Client: The target is a ribosomal protein/NADH dehydrogenase domain-containing protein from Saccharomycetales.

Target sequence: MIKDLAQALPRHNKLLRQITRLNIIAGTPETAFKFGPELKKLEVVIYSKNILAHGAGLKKFWKLNLPTLKFHNDDVDFVVTRVRPTKREDFDKIPLEVRLHQENGKMQKVDCTNKDNESILREVVEMMNAKLVAEKDIPTLYRYEHQKPVAEAEAEAL

Starting minibinder: MAKKISKKDKKLISEYEYLAMLMLEGASPEIIKAFKEFFRALRNGDFESANEVLRKIKKLVKKEDSEVKLLLKLVEHLFMIIASEYDGEEYFFN

Computed backbone of the complex, before any changes:
């Protein structure tokens, strides 16, 4: 019994951190979108190595936007294809793009070269006519009155 | 094709595993074992095995309560962020 308080405190704090991480994944009204049934697969094509400046936005799209899209679109396959050129001179020829594979076999592309992640998201949403997720369907499992939610601070620490 | 996982990332994986085991108190031994297999594969840099174990977990948790389903979303996120830091050829996140 005496140990219950000591054990409960760390467990409670870690549970709050986990809830906060879910809020980050679920996104915001500006980042949470639902695709229609025509989208079968979203593929990110990017360098196999660390990103050069012209691909930095696509790397951010993968890290920051793709998890939110996955959270709301369980029926869509999300794939990251990393491309390794056989020759050094071919690095500039590797596409940096998002490929949107539809159920009818059609494939559309968003060129991501020198675009920030917000622009990439906007173009993907427009191309597939994705719909905003209603704010009631975006989980907000914990609310702070302070400057930053704990989840935002932990995401920055990653 | 196992990746060499950094100390920082191994610490992150261990933090997720600790929280997951707290959330899985009272879950079936089969589900607990599957989550442990996932964390072991991820810690060993075996992303192919980690992904296959996630598919197994998806099937096992279809009839579970919402708390275990939310844990699945968290470990999928962990896999996505860890995979972004390592060279590879293809990753499936479904």
């Amino acid at each position: 019994m005496i140990k219950d308080l000591a054990q409960a405190l760390p467990r409670h704090n870690k549970l709050l951190r986990q809830i906060t991480r879910l809020n980050i994944i679920a996104g915001t009204p500006e980042t949470a979108f639902k695709f229609g049934p025509e989208l079968k697969k979203l593929e990110v094509v990017i360098y196999s190595k660390n990103i050069l400046a012209h691909g930095a936005g696509l790397k951010k799209f993968w890290k920051l936007n793709l998890p939110t899209l996955k959270f709301h679109n369980d029926d869509v396959d999300f794939v990251v294809t990393r491309v390794r050129p056989t020759k050094r001179e071919d690095f500039d020829k590797i596409p940096l793009e998002v490929r949107l594979h539809q159920e009818n076999g059609k494939m559309q592309k968003v060129d991501c070269t020198n675009k920030d992640n917000e622009s990439i998201l906007r173009e993907v949403v427009e191309m597939m006519n994705a719909k905003l997720v209603a704010e009631k369907d975006i989980p907000t499992l914990y609310r702070y009155e302070h400057q930053k939610p704990v989840a935002e601070a932990e995401a920055e620490a990653l | 094709m196992a990746k060499k996982i950094s100390k920082k990332d191994k610490k992150l994986i261990s933090e997720y595993e600790y929280l997951a085991m707290l959330m899985l108190e009272g879950a079936s031994p089969e589900i607990i074992k599957a989550f442990k297999e996932f964390f072991r594969a991820l810690r060993n840099g075996d992303f192919e095995s980690a992904n296959e174990v996630l598919r197994k977990i998806k099937k096992l948790v279809k009839k579970e309560d919402s708390e275990v389903k939310l844990l699945l979303k968290l470990v999928e996120h962990l896999f996505m962020i860890i995979a972004s830091e390592y060279d590879g050829e293809e990753y499936f996140f479904n």

Consultant: Every structure and effect here is a computed prediction, with no binding measurements behind it.

Client: I'm thinking about K58D/L74Q for the binder. Worth it?

Consultant: Probably not; binding is predicted to fall. These replacements reverse a charge in helix 3 and make a helix 4 leucine polar. Neither design docks convincingly, so contacts cannot explain the drop. The starting design remains the reference, our best so far.

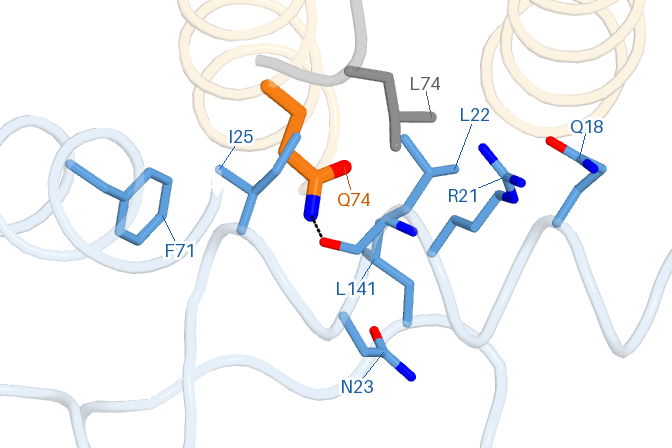
L74Q near target Gln18, Arg21, Leu22 and Ile25, with the old side chain gray, the new orange and target residues blue. Only one of the repeated predictions is pictured each time, with dashes for its possible hydrogen bonds; a bond that most other predictions lack is treated as absent in the text.

Client: Is complex formation favoured or disfavoured by L70S/A83Q?

Consultant: Disfavoured, by prediction. Two nonpolar helix 4 residues turn polar, and the binding position stays uncertain.

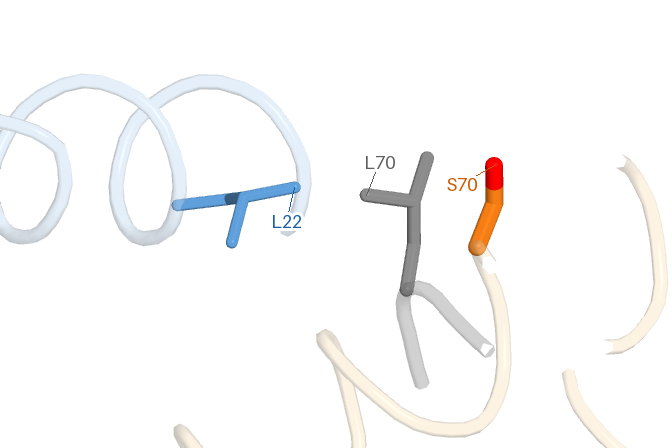
L70S with target Leu22.

Client: Say whether Y86S/D87N/F93E raises binding.

Consultant: It doesn't; it lowers predicted binding. Helix 4 loses a ring and a charge, and the tail trades a ring for an acid, with no dependable contacts to interpret.

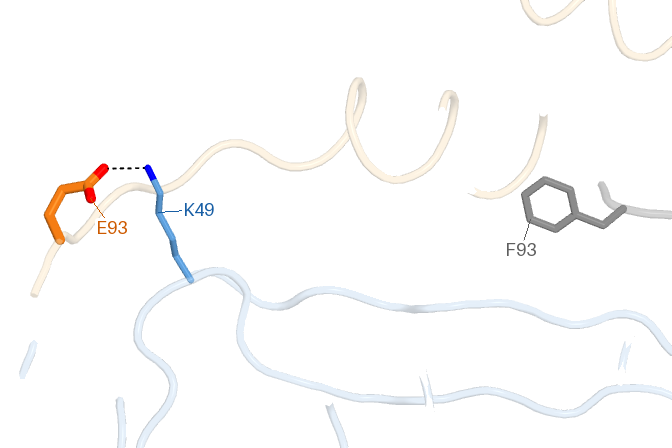
F93E with target Lys49, the old binder overlaid on the new pose.

Client: Can H77F be regarded as beneficial for engaging the target?

Consultant: No, it is predicted to be detrimental. Phenylalanine lacks the hydrogen-bonding nitrogens of this helix 4 histidine, but without a reliable complex the cause is unclear.

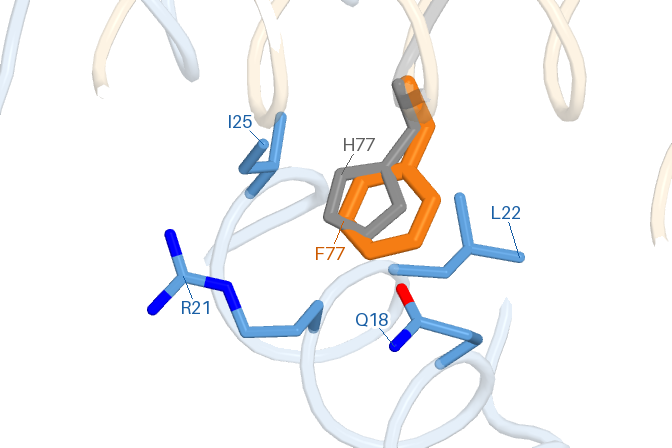
H77F with target Gln18, Arg21, Leu22 and Ile25, the old binder overlaid on the new pose.

Client: Categorise L22E/E76M/F92L: affinity-enhancing, affinity-reducing or affinity-neutral.

Consultant: Affinity-reducing, as modelled. Helix 1 gains an acid, helix 4 loses one and the tail loses a ring. The candidate finds no clear docking site.

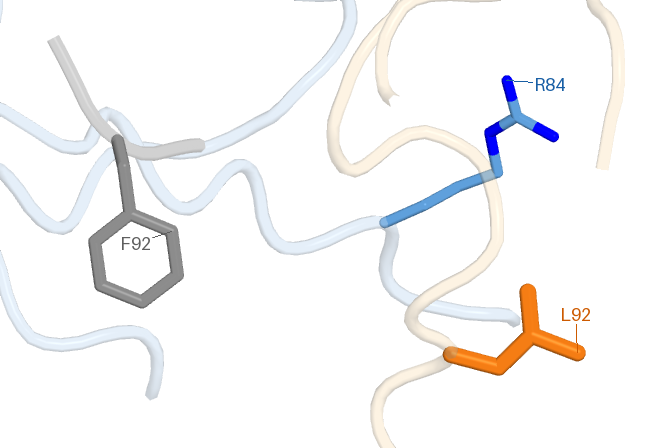
F92L with target Arg84, the old binder overlaid on the new pose.

Client: Is E89N worth making?

Consultant: Probably not; weaker binding is expected. Removing this charge from the tail leaves the placement unresolved.

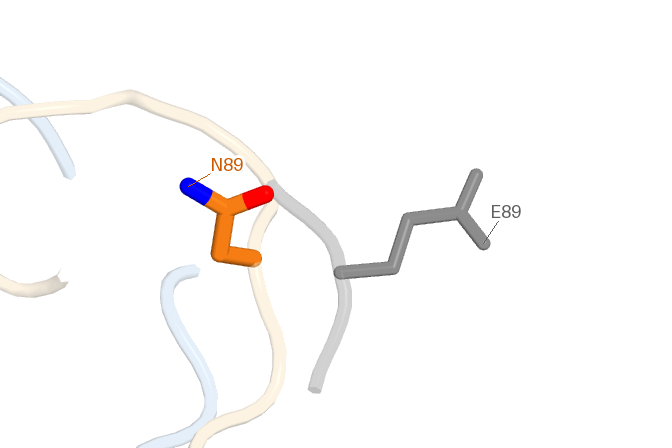
E89N, the old binder overlaid on the new pose, with no target residue close enough to draw.

Client: Does L12R/N94S favour or disfavour the complex?

Consultant: It is predicted to disfavour it. Helix 1 gains a positive charge and the last side chain shrinks, with no trustworthy interface to show why that hurts.

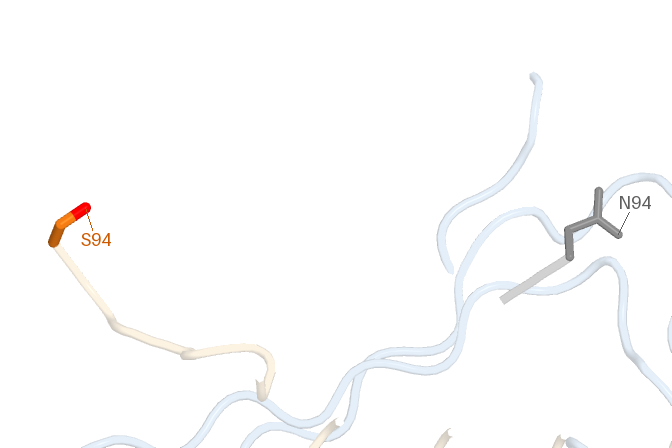
N94S, the old binder overlaid on the new pose, with no target residue within drawing range.

Client: Does F93L raise binding?

Consultant: No, computed binding drops. This tail position stays hydrophobic but loses its ring, and docking remains doubtful.

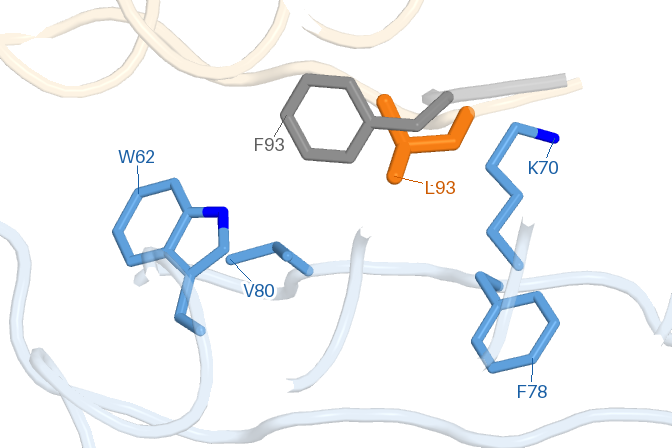
F93L with target Trp62, Lys70, Phe78 and Val80.

Client: Would K73L/M80L/F92Y benefit engagement?

Consultant: No, it looks inconsequential in the prediction. Two leucines in helix 4 and an extra hydroxyl in the tail fail to settle the binder. The starting design is still the reference.

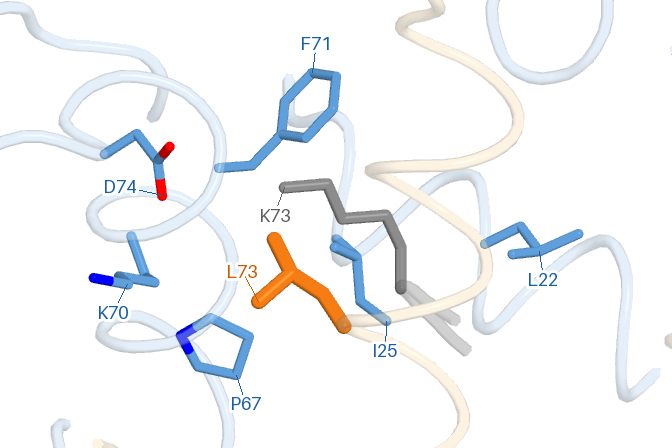
K73L with target Leu22, Ile25, Pro67, Lys70, Phe71 and Asp74.

Client: How would you categorise K8A/Y86V?

Consultant: As affinity-reducing in the model. Side chains shrink in helices 1 and 4, again without a credible complex to explain the loss.

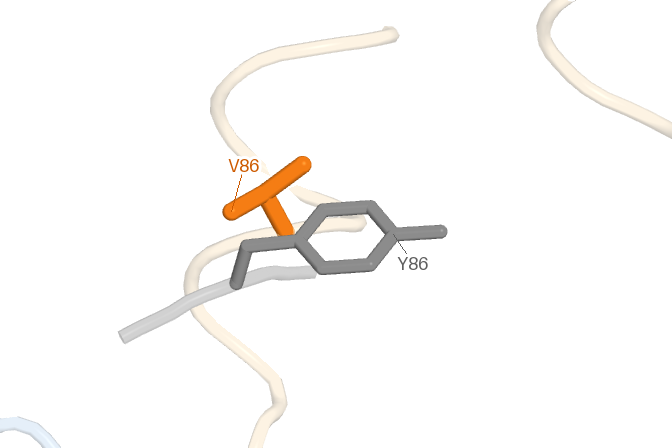
Y86V, with no target residue near enough to draw.

Client: What about Y16D? Worth it?

Consultant: Probably, yes. A large gain in binding is predicted. With Tyr16 in helix 1, the binder has no reliable placement. With Asp16 it docks and forms salt bridges to target Arg17 and Arg21. These arginines lie one helical turn apart, and an acid that reaches both plausibly anchors the binder. This candidate becomes the reference.

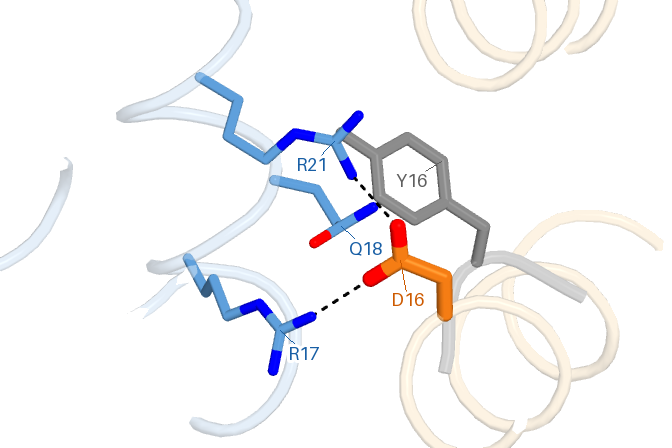
Y16D with target Arg17, Gln18 and Arg21.

Client: Is complex formation favoured or disfavoured by L19I/L70E?

Consultant: Strongly disfavoured, by prediction. In the reference, binder Leu19 in helix 1 rests against target Lys14, Leu15 and Gln18, while Leu70 in helix 4 meets target Leu9 and Leu22. The candidate no longer docks convincingly. A charge among leucines is probably costly, though isoleucine's different branching could also contribute. We keep the reference.

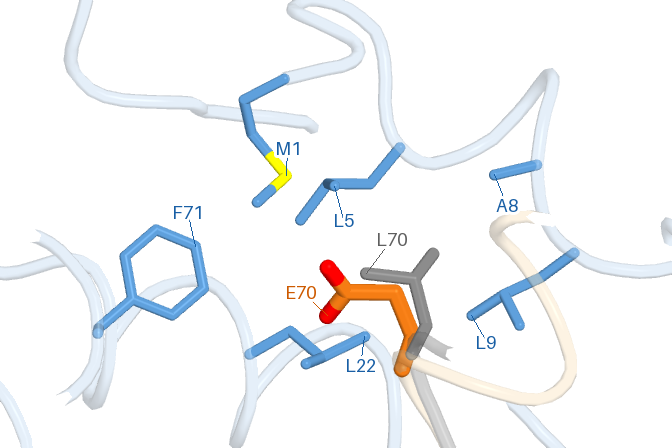
L70E with target Leu5, Leu9, Leu22 and Phe71, the variant overlaid on the earlier pose.

Client: Say whether D87H/F93Y/N94K raises binding.

Consultant: It doesn't; it lowers predicted binding sharply. Binder Asp87, in helix 4, hydrogen-bonds to target Ser48 and pairs with Arg84. In the tail, Phe93 nestles against target Trp62, Lys70 and Val80 and makes a backbone hydrogen bond with Phe78, while Asn94 hydrogen-bonds to target Asp77.

None of the new residues keeps a steady contact. The binder shifts, and although helix 1 gains hydrogen bonds to target Gln18, Asp16 loses its bridge to Arg17. Releasing the tail's grip probably matters, but no single replacement can be blamed. The reference stands.

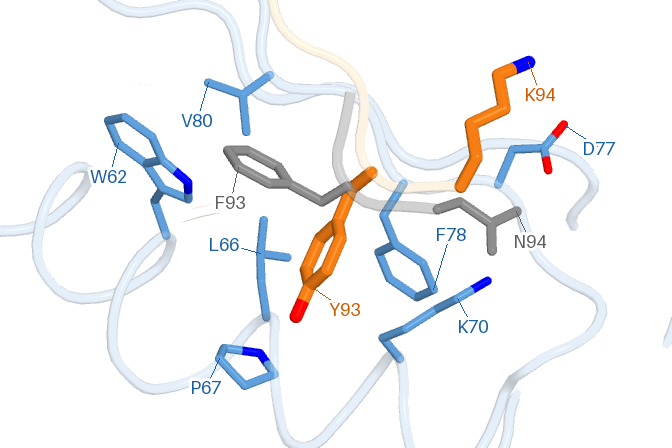
F93Y/N94K with target Trp62, Lys70, Asp77, Phe78 and Val80.

Client: Can S66Q/K73V be regarded as beneficial?

Consultant: Yes, it is predicted to be beneficial. Both sit in helix 4. Ser66 has no lasting target contact, whereas the longer Gln66 reaches target Phe71 and Pro139. Lys73 touches target Phe71 and pairs with Asp74; Val73 gives up that salt bridge but fits against target Ile25, Pro67 and Phe71.

The binder also moves, bringing its Tyr18 to target His12 and taking its Lys58 away from the like charge of target Lys70, though the Asp16 bridge to target Arg17 is lost. Better nonpolar packing may outweigh the lost bridges. Still, the earlier candidate containing K73L makes no headway, so a hydrophobic residue there is no guarantee. Both replacements join the reference.

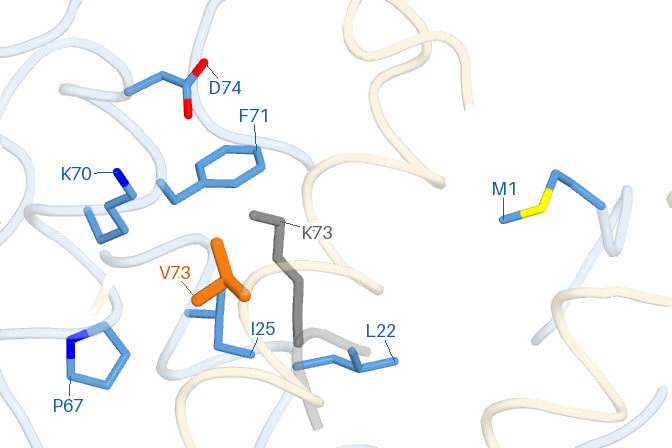
K73V with target Ile25, Pro67, Lys70, Phe71 and Asp74.

Client: Categorise L74Y/S84L/E89S.

Consultant: Affinity-enhancing, as modelled. In helix 4, Leu74 touches target Arg21 and Ile25, and the larger Tyr74 adds Gln18 and Leu22. Ser84 contacts target Trp62, while Leu84 covers Val80 too. In the tail, Glu89 has no steady partner and Ser89 only grazes target Val80.

Binder Asp16 regains target Arg17, and binder Ile81 reaches target Trp62. Broader hydrophobic coverage is a likely explanation, though the credit cannot be divided. All three replacements are kept.

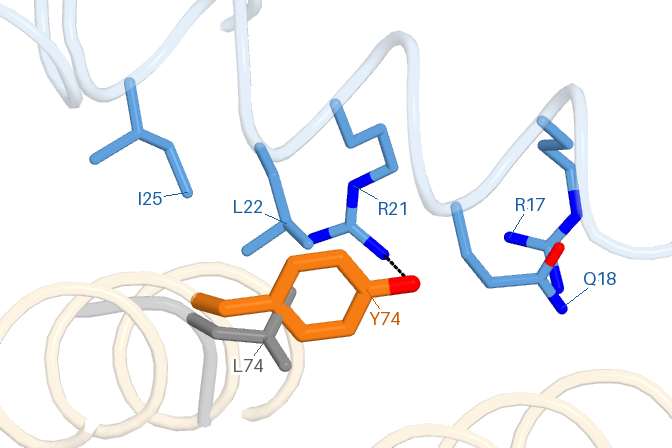
L74Y with target Arg17, Gln18, Arg21, Leu22 and Ile25.

Client: Which design is best overall?

Consultant: This last one, carrying Y16D/S66Q/K73V/L74Y/S84L/E89S. It has a confidently modelled interface and far better predicted binding than the start.

Final sequence: MAKKISKKDKKLISEDEYLAMLMLEGASPEIIKAFKEFFRALRNGDFESANEVLRKIKKLVKKEDQEVKLLLVYVEHLFMIIALEYDGSEYFFN

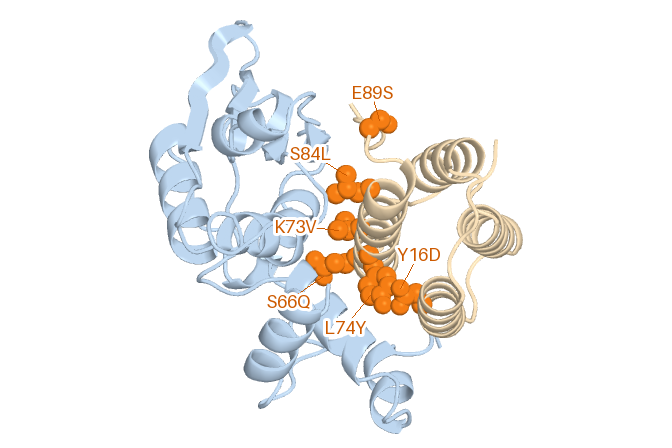
The whole final complex, with the target pale blue, the binder pale orange and side chains that differ from the start as orange spheres.

Client: What does this target want from a binder?

Consultant: The predictions favour acids in helix 1 facing target Arg17 and Arg21. Binder Asp16 is the one improvement isolated by a single replacement, and Glu15 supports it. Nearby, binder Leu19 and Met23 supply nonpolar cover for target Leu22.

Along helix 4, they favour a hydrophobic face. Binder Leu70, Val73 and Tyr74 cover the patch around target Ile25 and Phe71, with Gln66 alongside, while Met80, Ile81 and Leu84 gather on target Trp62. Binder His77 hydrogen-bonds to that tryptophan's backbone, and binder Lys58 pairs with target Asp74.

They argue against phenylalanine at binder position 77, leucine at 93 and asparagine at 89, though those results come from uncertain complexes. Also avoid changing 87, 93 and 94 together, and be wary of serine or glutamate at 70 and glutamine at 74, which appear only alongside other replacements.